The binder was modelled against a surface of a Bacillaceae glutaredoxin that takes in a helix with both hydrophobic and acidic side chains, several neighbouring loops, a strand and part of a second helix.

Target sequence: MRKVVIYTQESCGPCTAEKLWLKDHGIEFEEKNIRENPKYLDEIFELGASATPATVIEDENGTEVVFGFNQEQLEKVLGI

Starting antibody Fv: VH: QVQLVQSGAEVKKPGASVKVSCKASGYTFSLSVVEWVRQAPRQGLEWMGEILPLTGSTRLNQKFKDRVTMTRDTSTSTVYMELSSLRSEDTAVYYCARNEIGDYFEYWGQGTLVTVSS VL: DIVMTQTPLSLSVTPGQPASISCRSSQSLVFRNSNNFLYWYLHKPGQPPQLLIYEVSNRASGVPDRFSGSGSGTDFTLKISRVEAEDVGVYYCMQRARLPYTFGGGTKVEIK

Predicted starting complex, target first:
Amino acid sequence: MRKVVIYTQESCGPCTAEKLWLKDHGIEFEEKNIRENPKYLDEIFELGASATPATVIEDENGTEVVFGFNQEQLEKVLGI
Amino acid sequence: QVQLVQSGAEVKKPGASVKVSCKASGYTFSLSVVEWVRQAPRQGLEWMGEILPLTGSTRLNQKFKDRVTMTRDTSTSTVYMELSSLRSEDTAVYYCARNEIGDYFEYWGQGTLVTVSS
Amino acid sequence: DIVMTQTPLSLSVTPGQPASISCRSSQSLVFRNSNNFLYWYLHKPGQPPQLLIYEVSNRASGVPDRFSGSGSGTDFTLKISRVEAEDVGVYYCMQRARLPYTFGGGTKVEIK
């Protein structure tokens, strides 16, 4: 079973674009807004991100992280 | 209004340590990353590392990892950068800067001159 | 570490004339599935550095539209369409794609 988490914040154009892109491709995801819950800010910092969005994709083969709205890499990781 | 106020200039001998403070105001202190950048005389800018005040977690430039400690005091909204085993090459102006993850607003302290002389 | 190389080392510009500064990274700034995280700073005499351009081409708040950034991969450019007296200082590119974050060596801009 695949789990997709996107770290976001308010006024983040690429975050909005990625969420729409994920929805358009039928990808279910959990959104972690780093400004609504400080736990998520700590999580994205520990991931090594310098910006939002950051997308964590976990499945039976392991965990991948995509920094920024990188459609090409998201397609590769999601197998679409 | 966001403001970062740093401690005053320091003169140190080689082998000593220096601890520079950076007091923040005008924003939620715990929720923005604070970075440290230095500039030696007639040199460019050098990134030293950063701290997330929420947890005290740091990301440090490997060049300094054994000599630099970054800490914070949430009760005073202050971050600290301590550099140990000082050498003459550590003479520089040290800046703190507030940087939010994915944010294009940056605010800098006024700088702290640290002079290391024998 | 990623080495950031700026050219030229200095510019002497007649007011109102354009200026162009090049920044080249030793490695592509697309790491760990990241976008190009390239920043430009201006360090004016007697002031702390200030952010001009974030993520290659976006002007920071309050930065005049005569400043523009472009580039991708390893090659990036800052342009000033009409240099003003207030633009004097040292310009630095900076990458935030991979730790440690690194600055270019700087380009000094002067008015002649």

Numbering runs sequentially along each chain, and binder residues are marked heavy or light. All structures and effects on binding were computed, and none was tested by experiment. Each round changed the parent, meaning the best design up to that point. The first parent could not be placed reliably on the target, so its contacts were unknown.

## Round 1: heavy position 57

The binder was modified through heavy Ser57→Met, and its predicted affinity fell. A small hydroxyl side chain in CDR-H2 became a long, nonpolar one. Neither version had a dependable pose, so contacts could not explain the drop, and the serine stayed.

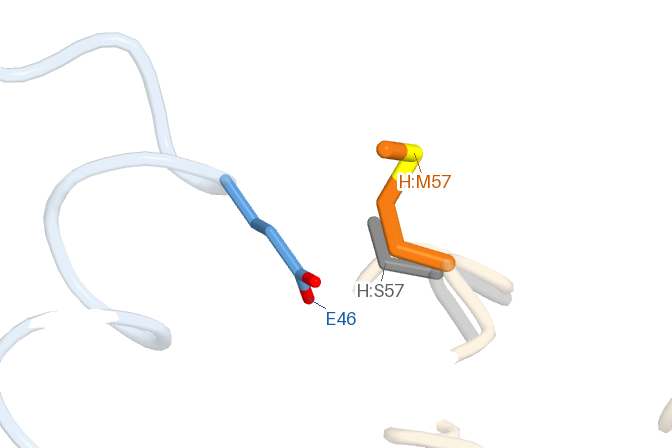
Heavy Ser57→Met near target Glu46, with the parent laid onto the new pose, the old side chain gray, the new one orange and the target residue blue. Each close-up shows one of several predicted models, with close polar atoms joined by dashes; a bond that most other predictions lack is treated as absent in the text.

## Round 2: heavy position 54

The heavy Leu54→Pro mutant was classed as neutral for predicted affinity. Proline shortened this CDR-H2 side chain and constrained the backbone, but the binding position remained uncertain. The change was not kept.

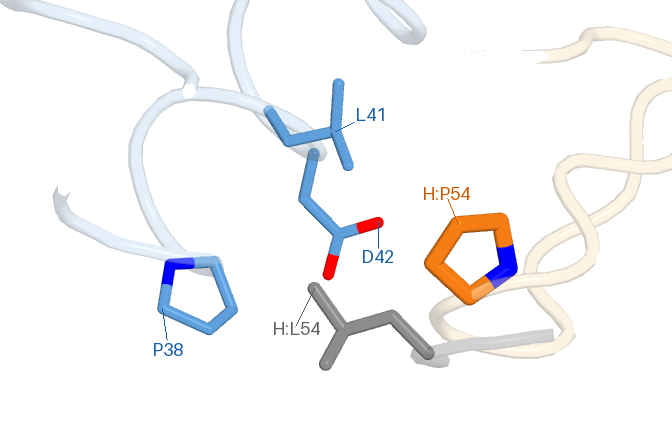
Heavy Leu54→Pro with target Pro38, Leu41 and Asp42.

## Round 3: heavy position 57

Once heavy Ser57→Gly was made, the binder was expected to grip the target more loosely than the parent did. Glycine removed the hydroxyl and may have made CDR-H2 more flexible, though no reliable pose supported that idea. Serine was again retained.

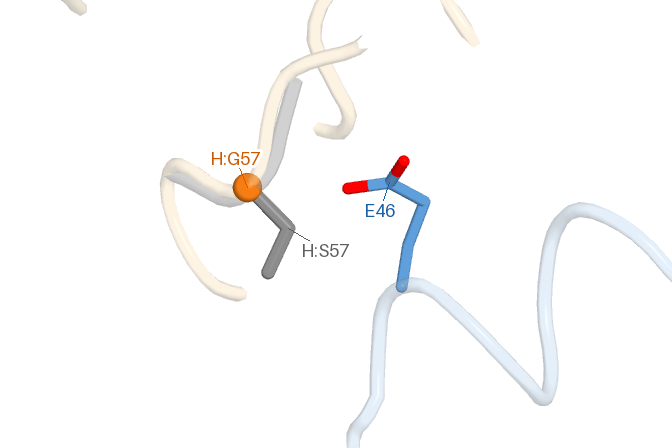
Heavy Ser57→Gly near target Glu46, with the parent overlaid on the new pose.

## Round 4: heavy position 59

When heavy Arg59→Ala went ahead, the parent remained the better binder in the prediction and was kept. CDR-H2 lost a long, positively charged side chain, but no particular lost contact could be identified.

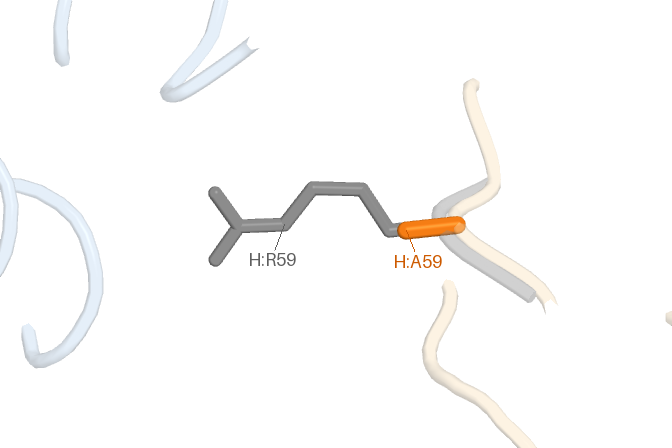
Heavy Arg59→Ala, with the parent overlaid and no target residue close enough to draw.

## Round 5: heavy position 31

In the heavy Leu31→Phe variant, the modelled interaction was weakened. This CDR-H1 position stayed hydrophobic while gaining a larger, flat ring. With the pose still unresolved, poor fit was only a guess, and leucine stayed.

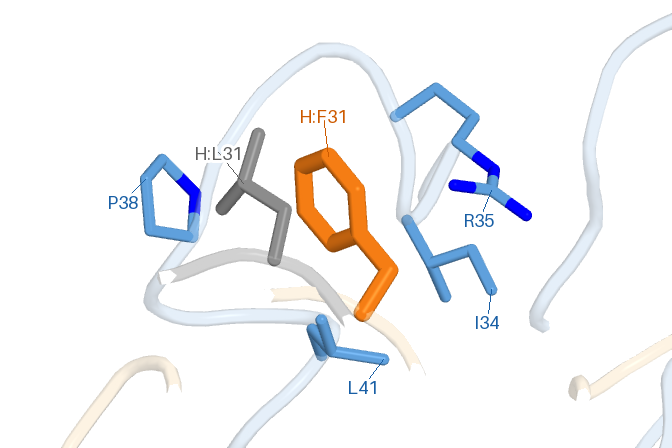
Heavy Leu31→Phe with target Ile34, Arg35, Pro38 and Leu41.

## Round 6: heavy position 52

With the binder carrying heavy Leu52→Pro, the complex was predicted to be less stable. Proline removed both a branched side chain and a backbone amide hydrogen from CDR-H2. Either loss could have mattered, but the model gave no trustworthy contacts. The change was dropped.

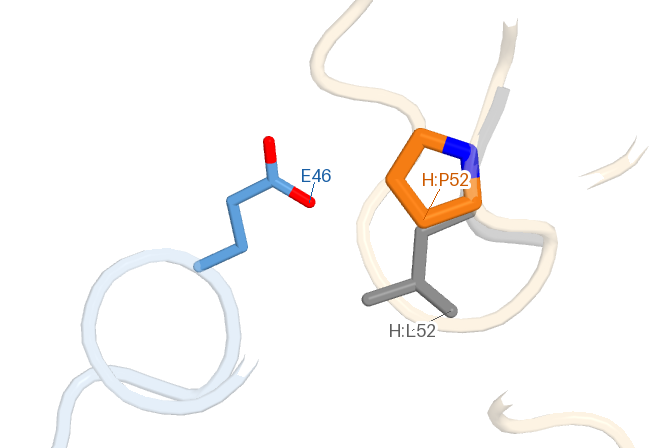
Heavy Leu52→Pro near target Glu46, with the parent overlaid.

## Round 7: heavy position 59

Heavy Arg59→Leu was introduced, and computed affinity fell. Leucine kept more bulk than alanine had, yet also fared worse than arginine. This hinted that charge or reach mattered here, although the binder's placement remained unclear. Arginine was retained.

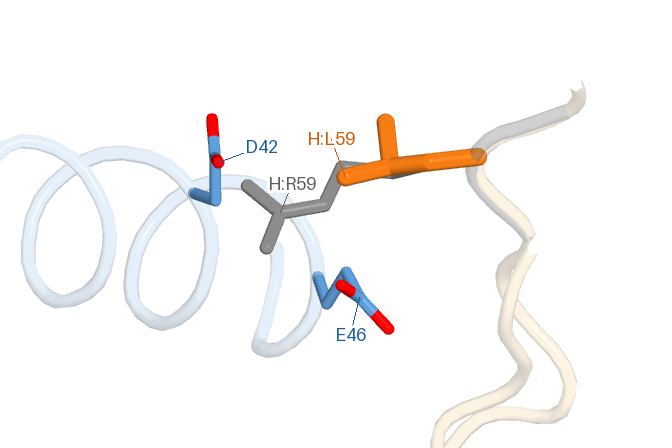
Heavy Arg59→Leu near target Asp42 and Glu46, with the parent overlaid.

## Round 8: heavy position 102

The heavy Gly102→Thr mutant was classed as affinity-reducing in the prediction and was discarded. A β-branched residue may have restricted CDR-H3 where glycine had left it free, but there were no reliable contacts to check.

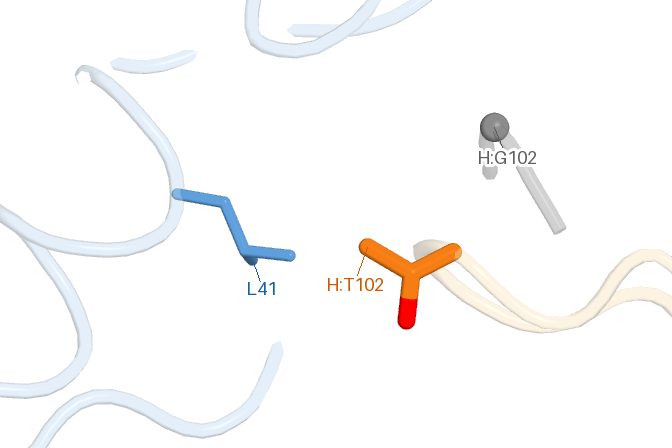
Heavy Gly102→Thr near target Leu41, with the parent overlaid.

## Round 9: light position 34

Once light Ser34→Gly was made, the predicted grip was looser than the parent's. CDR-L1 lost a hydroxyl and gained backbone freedom. The uncertain pose left the result unexplained, and the parent stood.

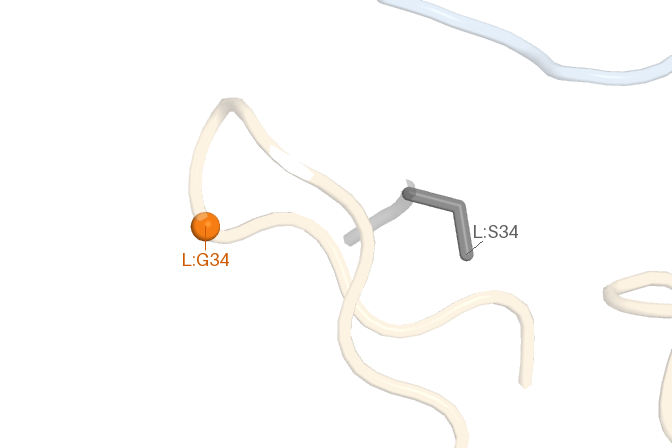
Light Ser34→Gly, with the parent overlaid and no target residue close enough to draw.

## Round 10: heavy positions 57 and 59, light position 96

When heavy Ser57→Met/heavy Arg59→His/light Arg96→Lys went ahead, the parent was still expected to be the better binder. Methionine returned to CDR-H2 beside a shorter, mostly uncharged histidine, while CDR-L3 kept its positive charge. No dependable pose emerged. The methionine had been unfavorable alone, but the other changes could not be judged separately, and none was kept.

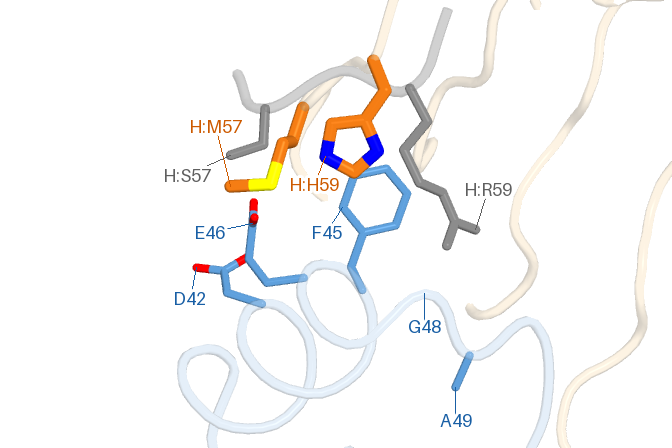
Heavy Ser57→Met/Arg59→His with target Asp42, Phe45, Glu46, Gly48 and Ala49.

## Round 11: heavy position 52

In the heavy Leu52→Val variant, the computed interaction was weakened, so leucine stayed. Valine, like proline, shortened the hydrophobic reach of this CDR-H2 position. The two results suggested that length mattered, though neither model located the binder with confidence.

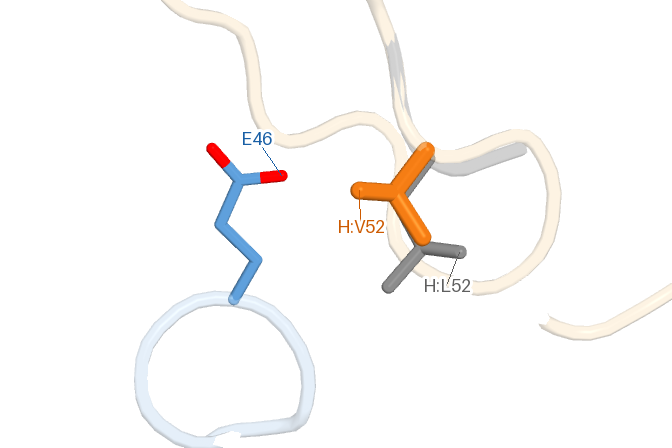
Heavy Leu52→Val near target Glu46, with the parent overlaid.

## Round 12: heavy position 29

After the binder acquired heavy Phe29→Asp, the complex was predicted to be far more stable. A credible pose appeared for the first time, with the new CDR-H1 aspartate forming a salt bridge to Arg35 in a target loop.

Phenylalanine could not offer that charge pairing, which plausibly helped fix the binder's orientation. Because a phenylalanine here often points into the antibody core, its removal may also have reshaped CDR-H1. This variant became the parent.

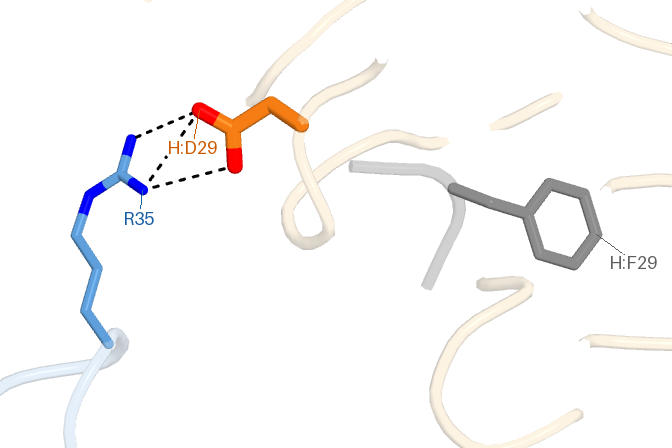
Heavy Phe29→Asp with target Arg35, the parent laid onto the new pose.

## Round 13: heavy positions 57, 99 and 101

The binder was modified through heavy Ser57→Lys/Asn99→Trp/Ile101→Phe, and its predicted affinity rose. In CDR-H2, heavy Ser57 had hydrogen-bonded to target Asp42 and rested against target Phe45. Lysine gave up that hydrogen bond but lay along target Asp42, Phe45 and Glu46, forming a salt bridge with Glu46. Its long hydrocarbon stem and charged tip suited this partly aromatic, partly acidic helix.

In CDR-H3, heavy Asn99 had made no consistent contact, whereas tryptophan leaned on target Ser50. Heavy Ile101 had touched target Ala51 and made a backbone hydrogen bond to target Gln9. Phenylalanine lost that bond but settled among target Leu41, Ile44, Phe45, Ala49, Ser50 and Ala51, a largely nonpolar patch suited to a ring. Elsewhere, light Arg32 lost contact with target Phe67.

The wider packing and new charge pair probably outweighed the losses, but no single change could be credited. All three were carried forward.

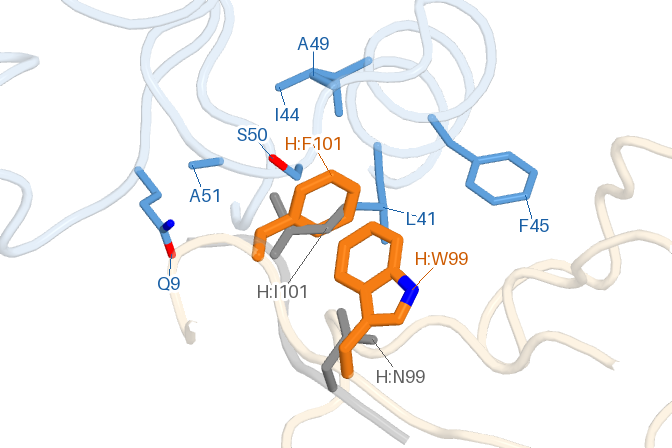
Heavy Asn99→Trp/Ile101→Phe with target Gln9, Leu41, Ile44, Phe45, Ala49, Ser50 and Ala51.

## Round 14: light position 30

The light Val30→Leu mutant was classed as about neutral for predicted affinity. Neither side chain at this CDR-L1 position engaged the target consistently, so the extra carbon apparently had nothing to reach. Valine stayed.

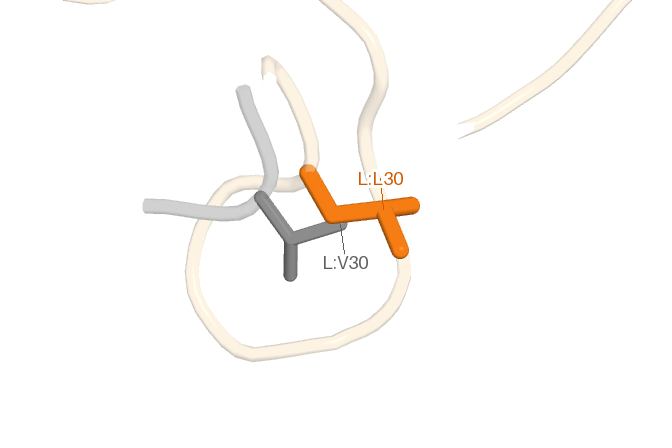
Light Val30→Leu, with no target residue close enough to draw.

## Round 15: heavy position 55

Once heavy Thr55→Asn was made, the binder was expected to grip far more loosely than the parent. The CDR-H2 threonine had both hydrogen-bonded to target Asp42 and packed against it. With asparagine, the binder could no longer be placed reliably.

Asparagine can also donate hydrogen bonds, so polarity alone seemed insufficient. The position of threonine's hydroxyl and its compact, branched shape probably mattered. The change was rejected.

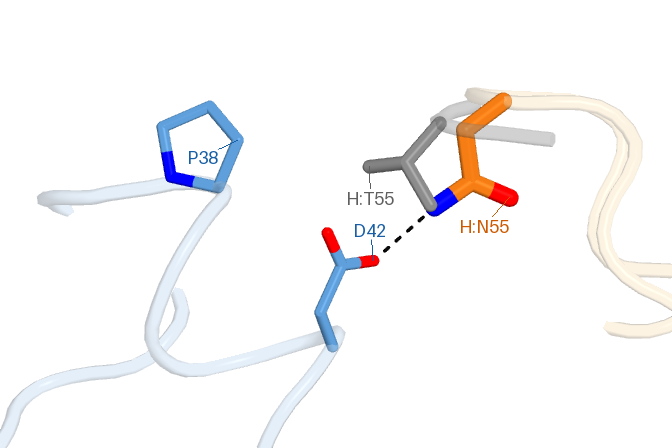
Heavy Thr55→Asn with target Pro38 and Asp42.

## Round 16: light position 37

When light Phe37→Asn went ahead, the variant roughly matched the parent in predicted binding. The CDR-L1 ring had rested on target Phe67, while the smaller, polar asparagine found no lasting partner. Light Arg32 regained its contact with target Phe67, which may have compensated. The parent kept its phenylalanine.

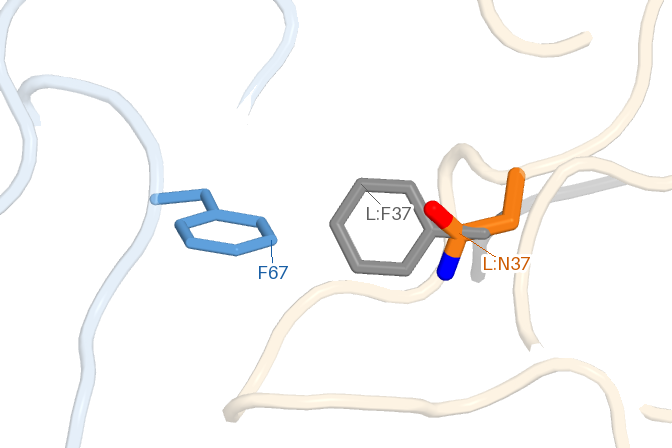
Light Phe37→Asn with target Phe67.

## Round 17: heavy position 102

In the heavy Gly102→Asn variant, the modelled interaction was strengthened. Glycine had joined CDR-H3 to target Ser50 through a hydrogen bond between their backbones. Asparagine preserved it, added hydrogen bonds to target Gln9 and Thr52, including the Thr52 backbone, and packed against target Ala51.

An amide can both donate and accept hydrogen bonds, which likely suited these polar loops. Threonine had been unfavorable here, perhaps because of its branching, although it was tried in a different parent. The asparagine was kept.

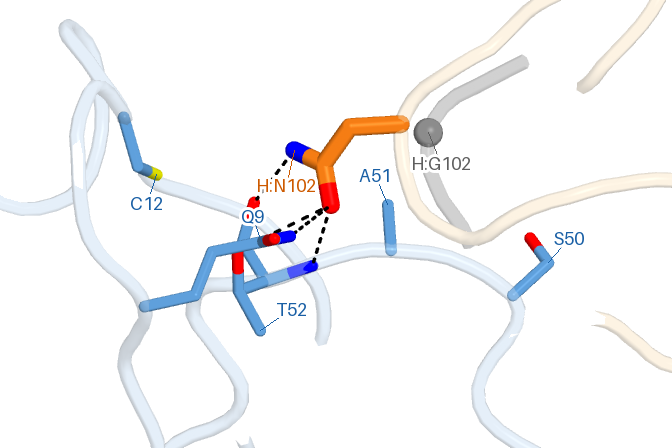
Heavy Gly102→Asn with target Gln9, Cys12, Ser50, Ala51 and Thr52.

## The resulting design

The best design carried heavy Phe29→Asp/Ser57→Lys/Asn99→Trp/Ile101→Phe/Gly102→Asn and an unchanged light chain. It was predicted to bind far better than the start, with moderate confidence in its interface.

Final sequence: VH: QVQLVQSGAEVKKPGASVKVSCKASGYTDSLSVVEWVRQAPRQGLEWMGEILPLTGKTRLNQKFKDRVTMTRDTSTSTVYMELSSLRSEDTAVYYCARWEFNDYFEYWGQGTLVTVSS VL: DIVMTQTPLSLSVTPGQPASISCRSSQSLVFRNSNNFLYWYLHKPGQPPQLLIYEVSNRASGVPDRFSGSGSGTDFTLKISRVEAEDVGVYYCMQRARLPYTFGGGTKVEIK

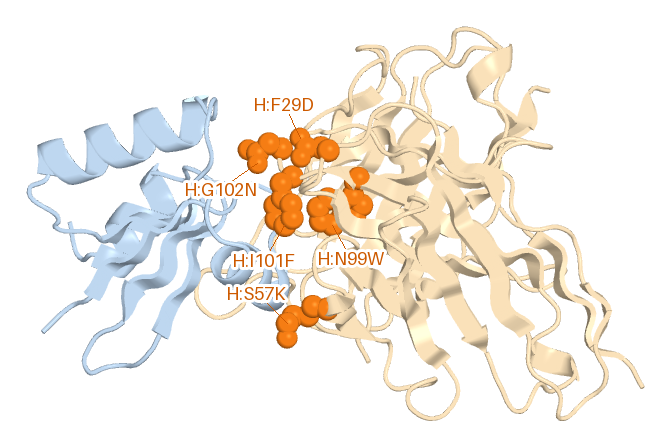
The whole final complex, with the target pale blue, the binder pale orange and side chains that differ from the start as orange spheres.

## What the predictions favored

The predictions favored a hydrophobic centre supplied by the heavy chain. Heavy Leu31, Leu52, Leu54 and Phe101 gathered around target Leu41, while heavy Val33, Glu50, Leu52, Lys57 and Arg59 covered target Phe45.

Around that centre, they favored matched polar groups: an acid at heavy 29 for target Arg35, threonine at heavy 55 for target Asp42, and an amide at heavy 102 for target Gln9 and Thr52. Lysine at heavy 57, facing target Glu46, and aromatics at heavy 99 and 101 were supported only as a set. Light Asn33 added hydrogen bonds to target Glu64 and Gln73, while the ring at light 37 appeared dispensable.

The clearest change to avoid was heavy Thr55→Asn. On weaker evidence, from designs without a settled pose, the predictions also disfavored shortening heavy Leu52, replacing heavy Arg59 with alanine or leucine, and placing methionine or glycine at heavy 57, phenylalanine at heavy 31, threonine at heavy 102 or glycine at light 34.